A nanobody against the loop and helix surface of a GIY-YIG nuclease family protein

A tryptophan on a strand stood out in a binding site otherwise built from loops and helices. It belonged to the target, a GIY-YIG nuclease family protein, against which a nanobody was mutated round by round. All structures and outcomes described here were computed by a structure prediction model, and none was measured in an experiment.

The target sequence, possibly one domain of the protein, was: MAFYLVRARPRRELVAELSHRLEQGEFHQLRPFGHALTHSLQEARWDSAAREAVWEEEDYCTPPLAQERAAVLDRYFENLRVERVREGEGWQQIASLPSLWEPATNPDGEGARP

The starting nanobody was: QVQLVESGGGLVQAGGSLRLSCAASGSSISPYDMGWYRQAPGKQRDFLAVITTDGRTNYADSVKGRFTISRDNAKNTAYLQMNSLKVEDTAVYYCAALDFFEGFTTYWGQGTQVTVSS

Numbering ran sequentially along each chain and followed no antibody scheme. In the starting model, binder Asp33 in CDR1 formed a salt bridge with target Arg12. In CDR2, Arg56 paired with target Glu13, and Asn58 hydrogen bonded to target Glu17. The framework met the target's helix, laying Phe47 against its Ala16, Glu17 and His20 and hydrogen bonding through Gln44 to its Gln24. From CDR3, Phe100 reached the target's strand tryptophan, Trp46, while Phe104 lay between the helix and the loop carrying target Trp101. Each round began from the best design so far, called the parent sequence.

Round 1 made T52I in CDR2, where the threonine rested against target Arg12 and Glu13. The modelled interface improved, and the mutation entered the parent sequence. Isoleucine touched the same two residues, so the gain probably came from its larger nonpolar surface covering the aliphatic stems of these charged side chains.

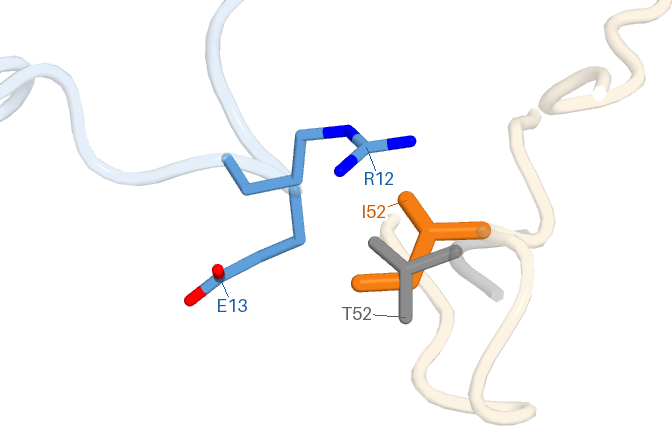
T52I beside target Arg12 and Glu13, with the old side chain in gray, the new one in orange and target residues in blue. The close-ups each come from a single predicted structure, whose polar contacts are dashed; a bond that most other predictions lack is treated as absent in the text.

Round 2 combined F100Y and Y107I in CDR3. Binder Phe100 sat among target Pro10, Arg12, Val15, Trp46 and Leu100, whereas Tyr107 only grazed target Ala104 and Asn106. The calculation disfavored the pair, and it was dropped. The binder shifted, bringing Tyr100 onto target Val15, Ala16, Ser19 and Trp101, and Ile107 held no lasting contact. Binder Phe104 gained packing against target Leu100 but lost target Ala16 and Ser19, along with its backbone bond to target Glu102. The added hydroxyl may have suited the largely nonpolar pocket poorly, although neither mutation was tested alone.

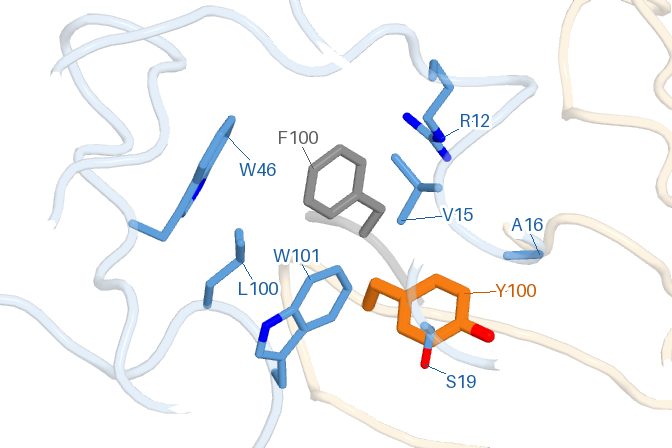
F100Y with target Arg12, Val15, Ala16, Ser19, Trp46, Leu100 and Trp101.

In round 3, D99T and F101S altered two CDR3 residues: Asp99 had no stable partner on the target, and Phe101 brushed target Trp46. The modelled interface was essentially unchanged, and the parent sequence stood. Thr99 likewise found no partner, Ser101 lightly touched target Trp46 and Ser48, and binder Asp33 gained packing against target Arg12. Neither original side chain appeared to contribute much in this setting.

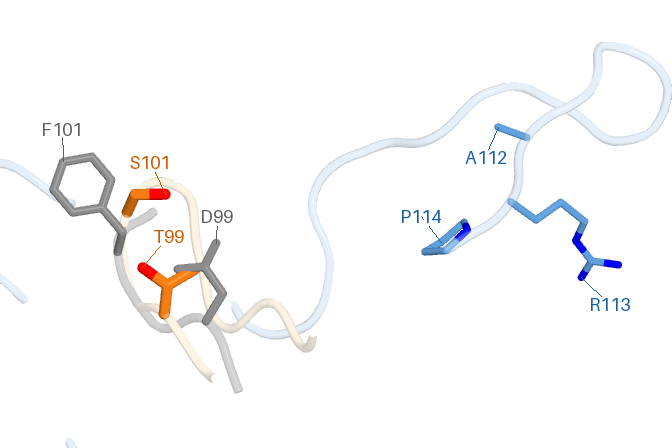
F101S and D99T with target Ala112, Arg113 and Pro114.

Round 4 introduced E102D, shortening a CDR3 glutamate that had only glancing contact with target Trp46 and target Glu102. This was computed to be unfavorable and was not kept. The aspartate retained both the charge and the same faint contacts, which left the result unexplained.

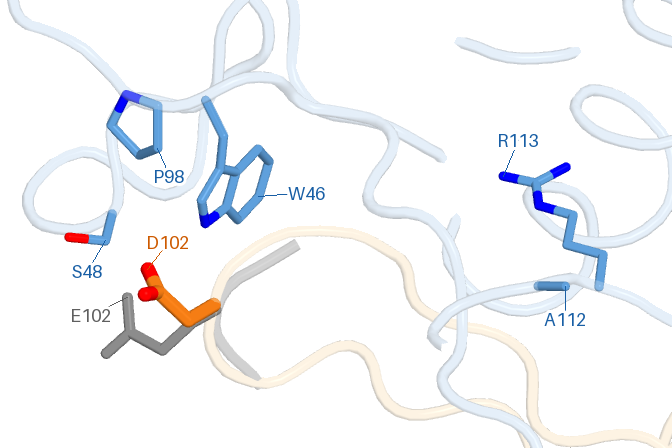
E102D with target Trp46, Ser48, Pro98, Ala112 and Arg113.

Round 5 paired D99T with F100L. Binder Asp99 made no consistent contact, while Phe100 occupied the pocket lined by target Pro10, Arg12, Val15, Trp46 and Leu100. The calculation favored this variant, and both mutations were carried forward. The new leucine packed only against target Trp46, but the backbone of binder Phe101 now hydrogen bonded to that tryptophan. A smaller nonpolar side chain may have let the loop settle against the strand, trading packing for a well-placed hydrogen bond. D99T had been part of a neutral pair earlier, but its share here could not be separated.

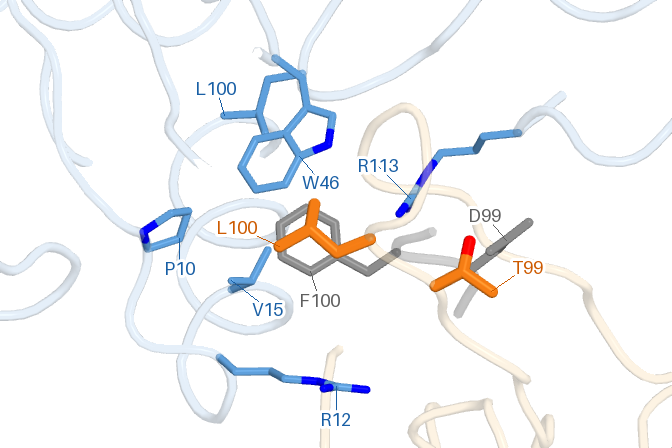
F100L and D99T with target Pro10, Arg12, Val15, Trp46, Leu100 and Arg113.

Round 6 tested D33Y and V50G. Binder Asp33 held the salt bridge to target Arg12, and Val50 in CDR2 just reached target Glu13. The modelled interface deteriorated sharply, and the parent sequence was retained. The variant could not be placed reliably on the target, so no new contacts could be read. Loss of the charge pair, the bulk of tyrosine or a strand loosened by glycine could each have been responsible.

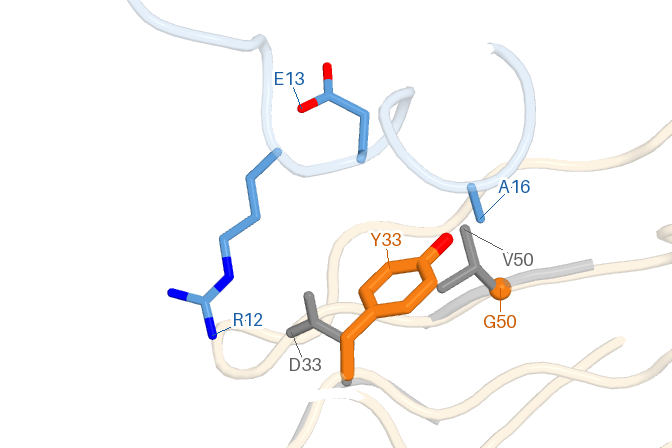
D33Y and V50G, with the variant laid onto the parent's pose beside target Arg12, Glu13 and Ala16.

The single mutation of round 7 was F104W. Binder Phe104 lay against target Val15, Ala16, Ser19 and Trp101 and shared a main-chain hydrogen bond with target Leu100. The calculation showed no real preference, so phenylalanine stayed. Tryptophan preserved the hydrogen bond and all the packing except that with target Ser19, suggesting that the site had room for a larger aromatic ring but gained nothing from it.

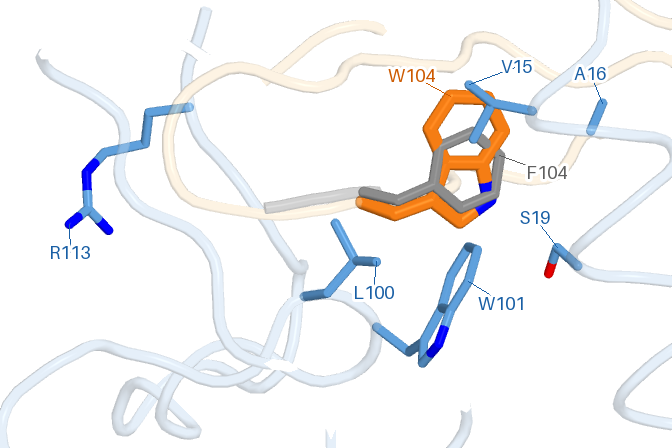
F104W with target Val15, Ala16, Ser19, Leu100, Trp101 and Arg113.

Round 8 brought together N58M and L100F. Binder Asn58 leaned on target Leu14 and hydrogen bonded to target Glu17, while binder Leu100 rested on target Trp46. The combination was computed to be strongly unfavorable and was discarded. Met58 still touched target Leu14, but without an amide it lost the hydrogen bond. Phe100 spread across target Pro10, Val15, Trp46 and Leu100, and the backbone bond from binder Phe101 to target Trp46 disappeared. Binder Phe47 also lost contact with target Glu17 while gaining a backbone bond to target His20. The two lost hydrogen bonds plausibly outweighed these additions.

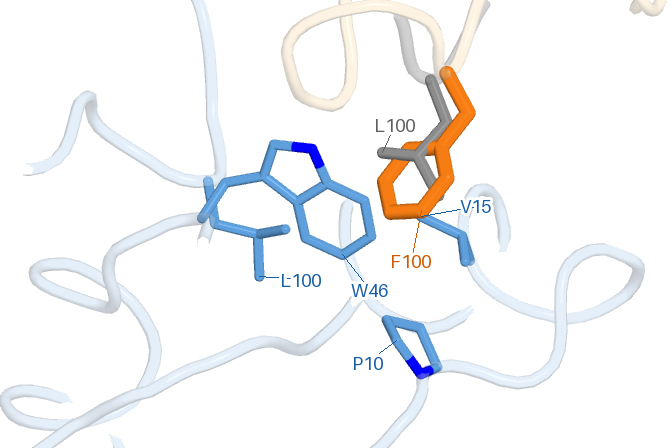
L100F with target Pro10, Val15, Trp46 and Leu100.

Round 9 made T106L at a CDR3 position with no persistent target contact. It was computed to be about neutral and was not adopted. The backbones of binder Leu106 and Trp108 both formed hydrogen bonds with the backbone of target Thr105. That residue lay in the target's probably flexible tail, where the cost of ordering the chain might have offset the new bonds.

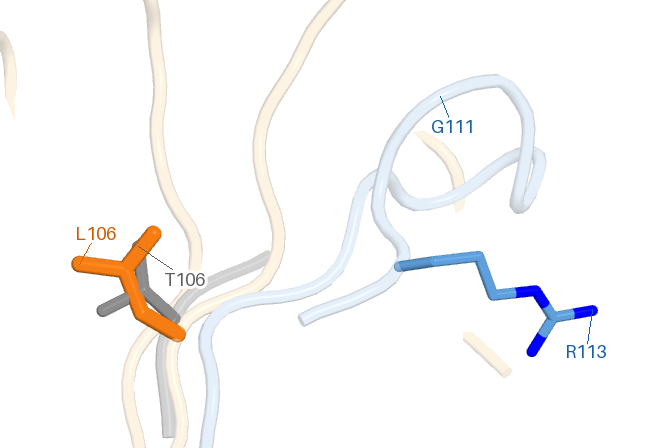
T106L with target Gly111 and Arg113.

In round 10, T57D in CDR2 accompanied G103M in CDR3. Binder Thr57 skimmed target Glu13, and Gly103 lightly touched target Trp46, Ser99 and Leu100. The modelled interface deteriorated, and neither mutation was kept. Asp57 made no stable contact, while Met103 packed against target Trp101 and Glu102. An added acid near target Glu13 may have been repelled, or CDR3 may have needed the backbone freedom of glycine.

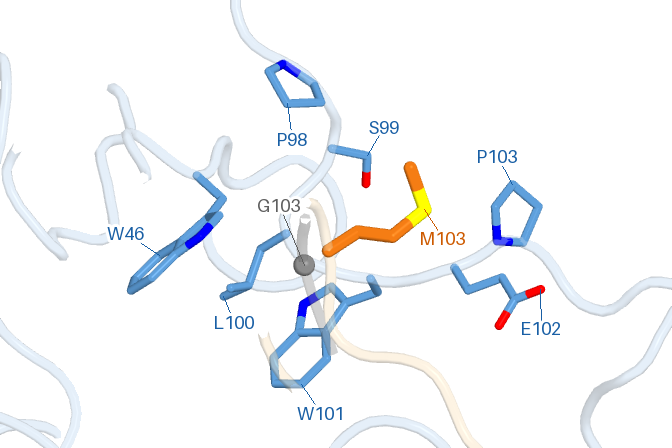
G103M with target Trp46 and the target loop from Pro98 to Pro103.

Round 11 exchanged two CDR3 side chains through L100F and F104L. Binder Leu100 had contacted target Trp46, and Phe104 had covered target Val15, Ala16, Ser19 and Trp101. The exchange was disfavored by the calculation, leaving the parent sequence in place. Phe100 regained its broad pocket contacts, but binder Phe101 again lost its backbone bond to target Trp46. Leu104 kept the main-chain bond to target Leu100 and added one to target Glu102, yet packed only against target Val15 and Trp101. The lost bond at the strand, thinner coverage of the helix, or both could have accounted for the result.

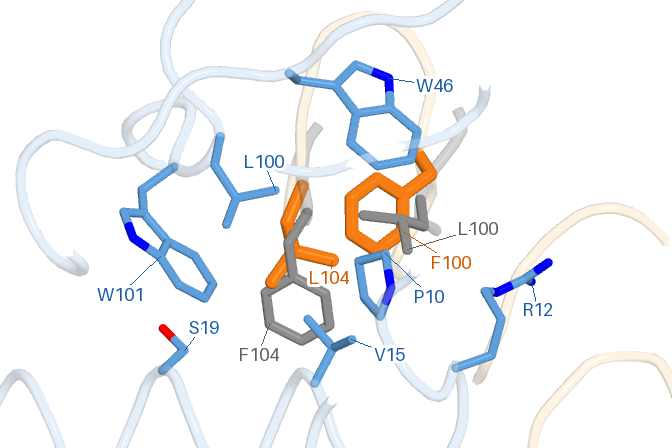
F104L and L100F with target Pro10, Arg12, Val15, Ser19, Trp46, Leu100 and Trp101.

Round 12 applied D33G and F101I to the binder residues that supplied the salt bridge to target Arg12 and the backbone bond to target Trp46. The calculation heavily disfavored the variant, and it was set aside. The nanobody took a different pose, with Gly33 faintly touching target Pro63 and Ala66 and Ile101 lacking any steady partner. This was consistent with the salt bridge helping to locate the binder, although a β-branched isoleucine might also have disturbed CDR3.

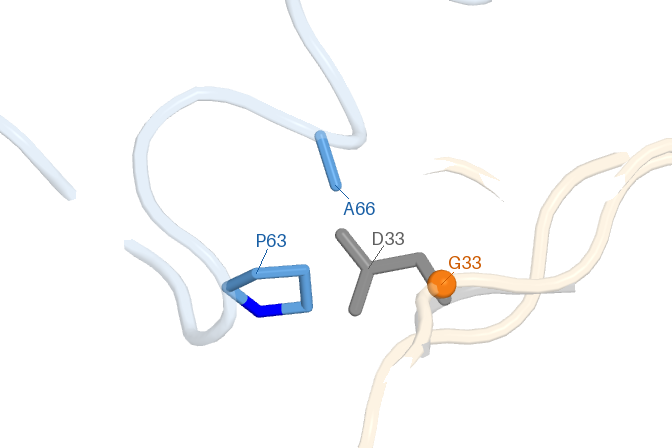
D33G near target Pro63 and Ala66, with the old binder laid onto the new pose.

Round 13 combined D33E, lengthening the acid that paired with target Arg12, and G103W, replacing the glycine that skirted target Trp46, Ser99 and Leu100. The result was computed to be highly unfavorable, and the parent sequence stood. No dependable pose emerged. Because glutamate preserved the charge, the likely causes were altered salt bridge geometry or a bulky indole in a loop that needed glycine.

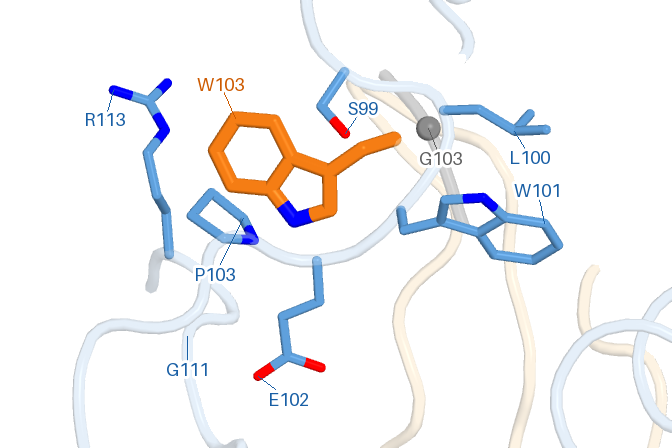
G103W with target Ser99 to Pro103, Gly111 and Arg113.

In round 14, T106M and Y107R changed two residues at the end of CDR3, neither in regular contact with the target. The modelled interface neither improved nor deteriorated appreciably, and the pair was not retained. Met106 packed against target Ala104 and formed a main-chain bond with target Thr105, which Arg107 also brushed. Binder Thr105 gained contact with target Glu102. As in round 9, extra contacts toward the target's tail seemed to count for little.

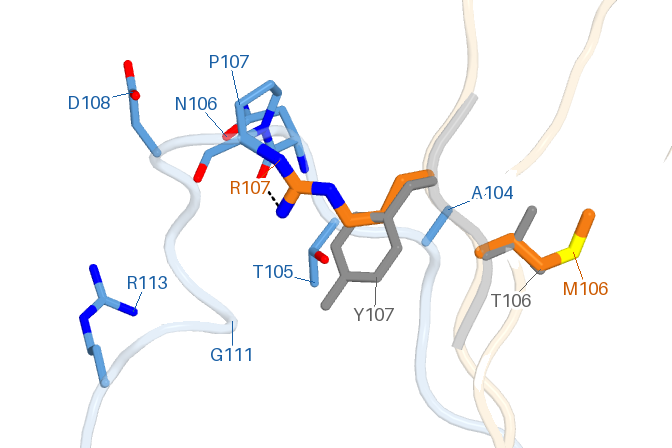
T106M and Y107R with target Ala104 to Asp108, Gly111 and Arg113.

Round 15 tested T105G and T106R. Binder Thr105 had marginal contact with target Pro103, and binder Thr106 had no settled partner. The calculation was largely indifferent, so the parent sequence remained. Arg106 formed a salt bridge with target Glu23, and Gly105 grazed target Glu102. A charge pair at the rim may have barely repaid its loss of hydration, or the flexibility of glycine may have cancelled a gain.

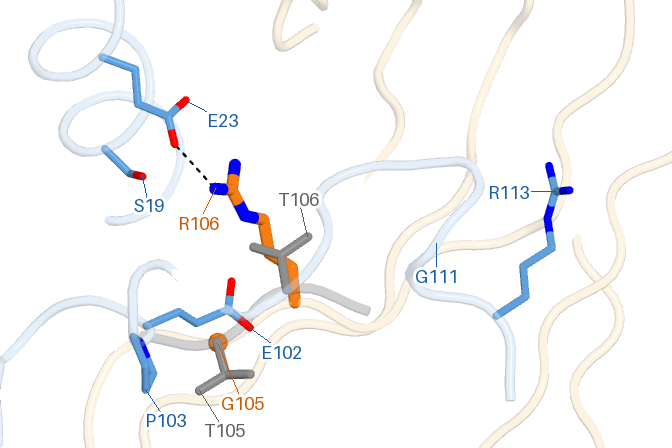
T106R and T105G with target Ser19, Glu23, Glu102, Pro103, Gly111 and Arg113.

Round 16 paired I52Y with T105I. Binder Ile52 lay across target Arg12 and Glu13, while binder Thr105 scarcely reached target Pro103. The modelled interface deteriorated severely, and both mutations were dropped. The model gave no trustworthy placement for the variant. Crowding of the target loop by tyrosine was a reasonable inference, given how closely isoleucine already sat, but T105I could not be excluded.

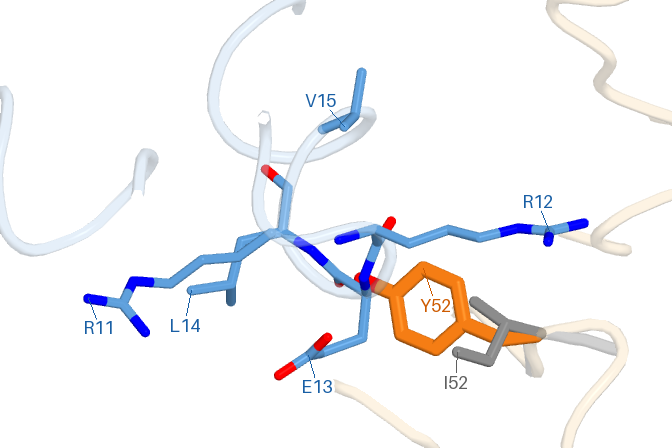
I52Y, with the variant laid onto the parent's pose beside target Arg11 to Val15.

Round 17 made D33N and F104T. Binder Asp33 was the charged partner of target Arg12, and Phe104 bridged target Val15, Ala16 and Ser19 on the helix and target Trp101 on the loop. This pair was strongly disfavored by the calculation and was rejected. The position of the nanobody became uncertain. Asparagine removed the charge and threonine removed much of the nonpolar surface, so two separate anchors were probably weakened at once.

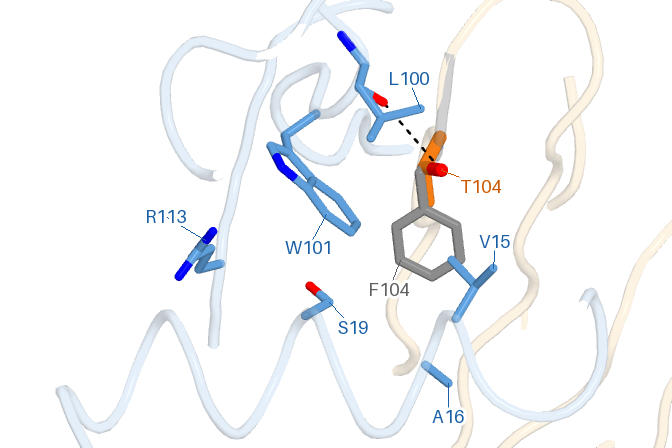
F104T with target Val15, Ala16, Ser19, Leu100, Trp101 and Arg113.

The best design overall was the parent sequence established in round 5, carrying T52I, D99T and F100L. It was computed to be far more favorable than the starting nanobody, and its interface was predicted with confidence.

Its sequence was: QVQLVESGGGLVQAGGSLRLSCAASGSSISPYDMGWYRQAPGKQRDFLAVIITDGRTNYADSVKGRFTISRDNAKNTAYLQMNSLKVEDTAVYYCAALTLFEGFTTYWGQGTQVTVSS

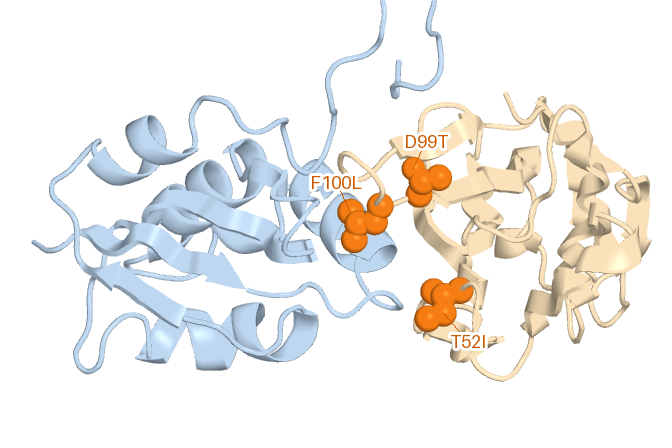
The whole final complex, with the target in pale blue, the binder in pale orange and the side chains changed by T52I, D99T and F100L as orange spheres.

Taken together, the predictions favored a binder that met target Arg12 and Glu13 with opposite charges, Asp33 and Arg56, and laid an aliphatic Ile52 against them. Along the target helix, the favored design kept a hydrogen-bonding amide at binder position 58, together with framework Phe47 and Gln44, which like Arg56 were never varied. In CDR3, the predictions favored leucine at position 100 against target Trp46, a backbone hydrogen bond from position 101 to the same tryptophan, and an aromatic residue, phenylalanine or tryptophan, at position 104 between the helix and target Trp101.

The calculation disfavored variants that replaced binder Asp33, Asn58 or Gly103, put an aromatic ring at binder position 52 or 100, or shrank Phe104, although each of these lessons rested on paired mutations. Shortening binder Glu102 was disfavored on its own. New contacts from binder positions 105 to 107 were tolerated but brought no predicted gain in binding.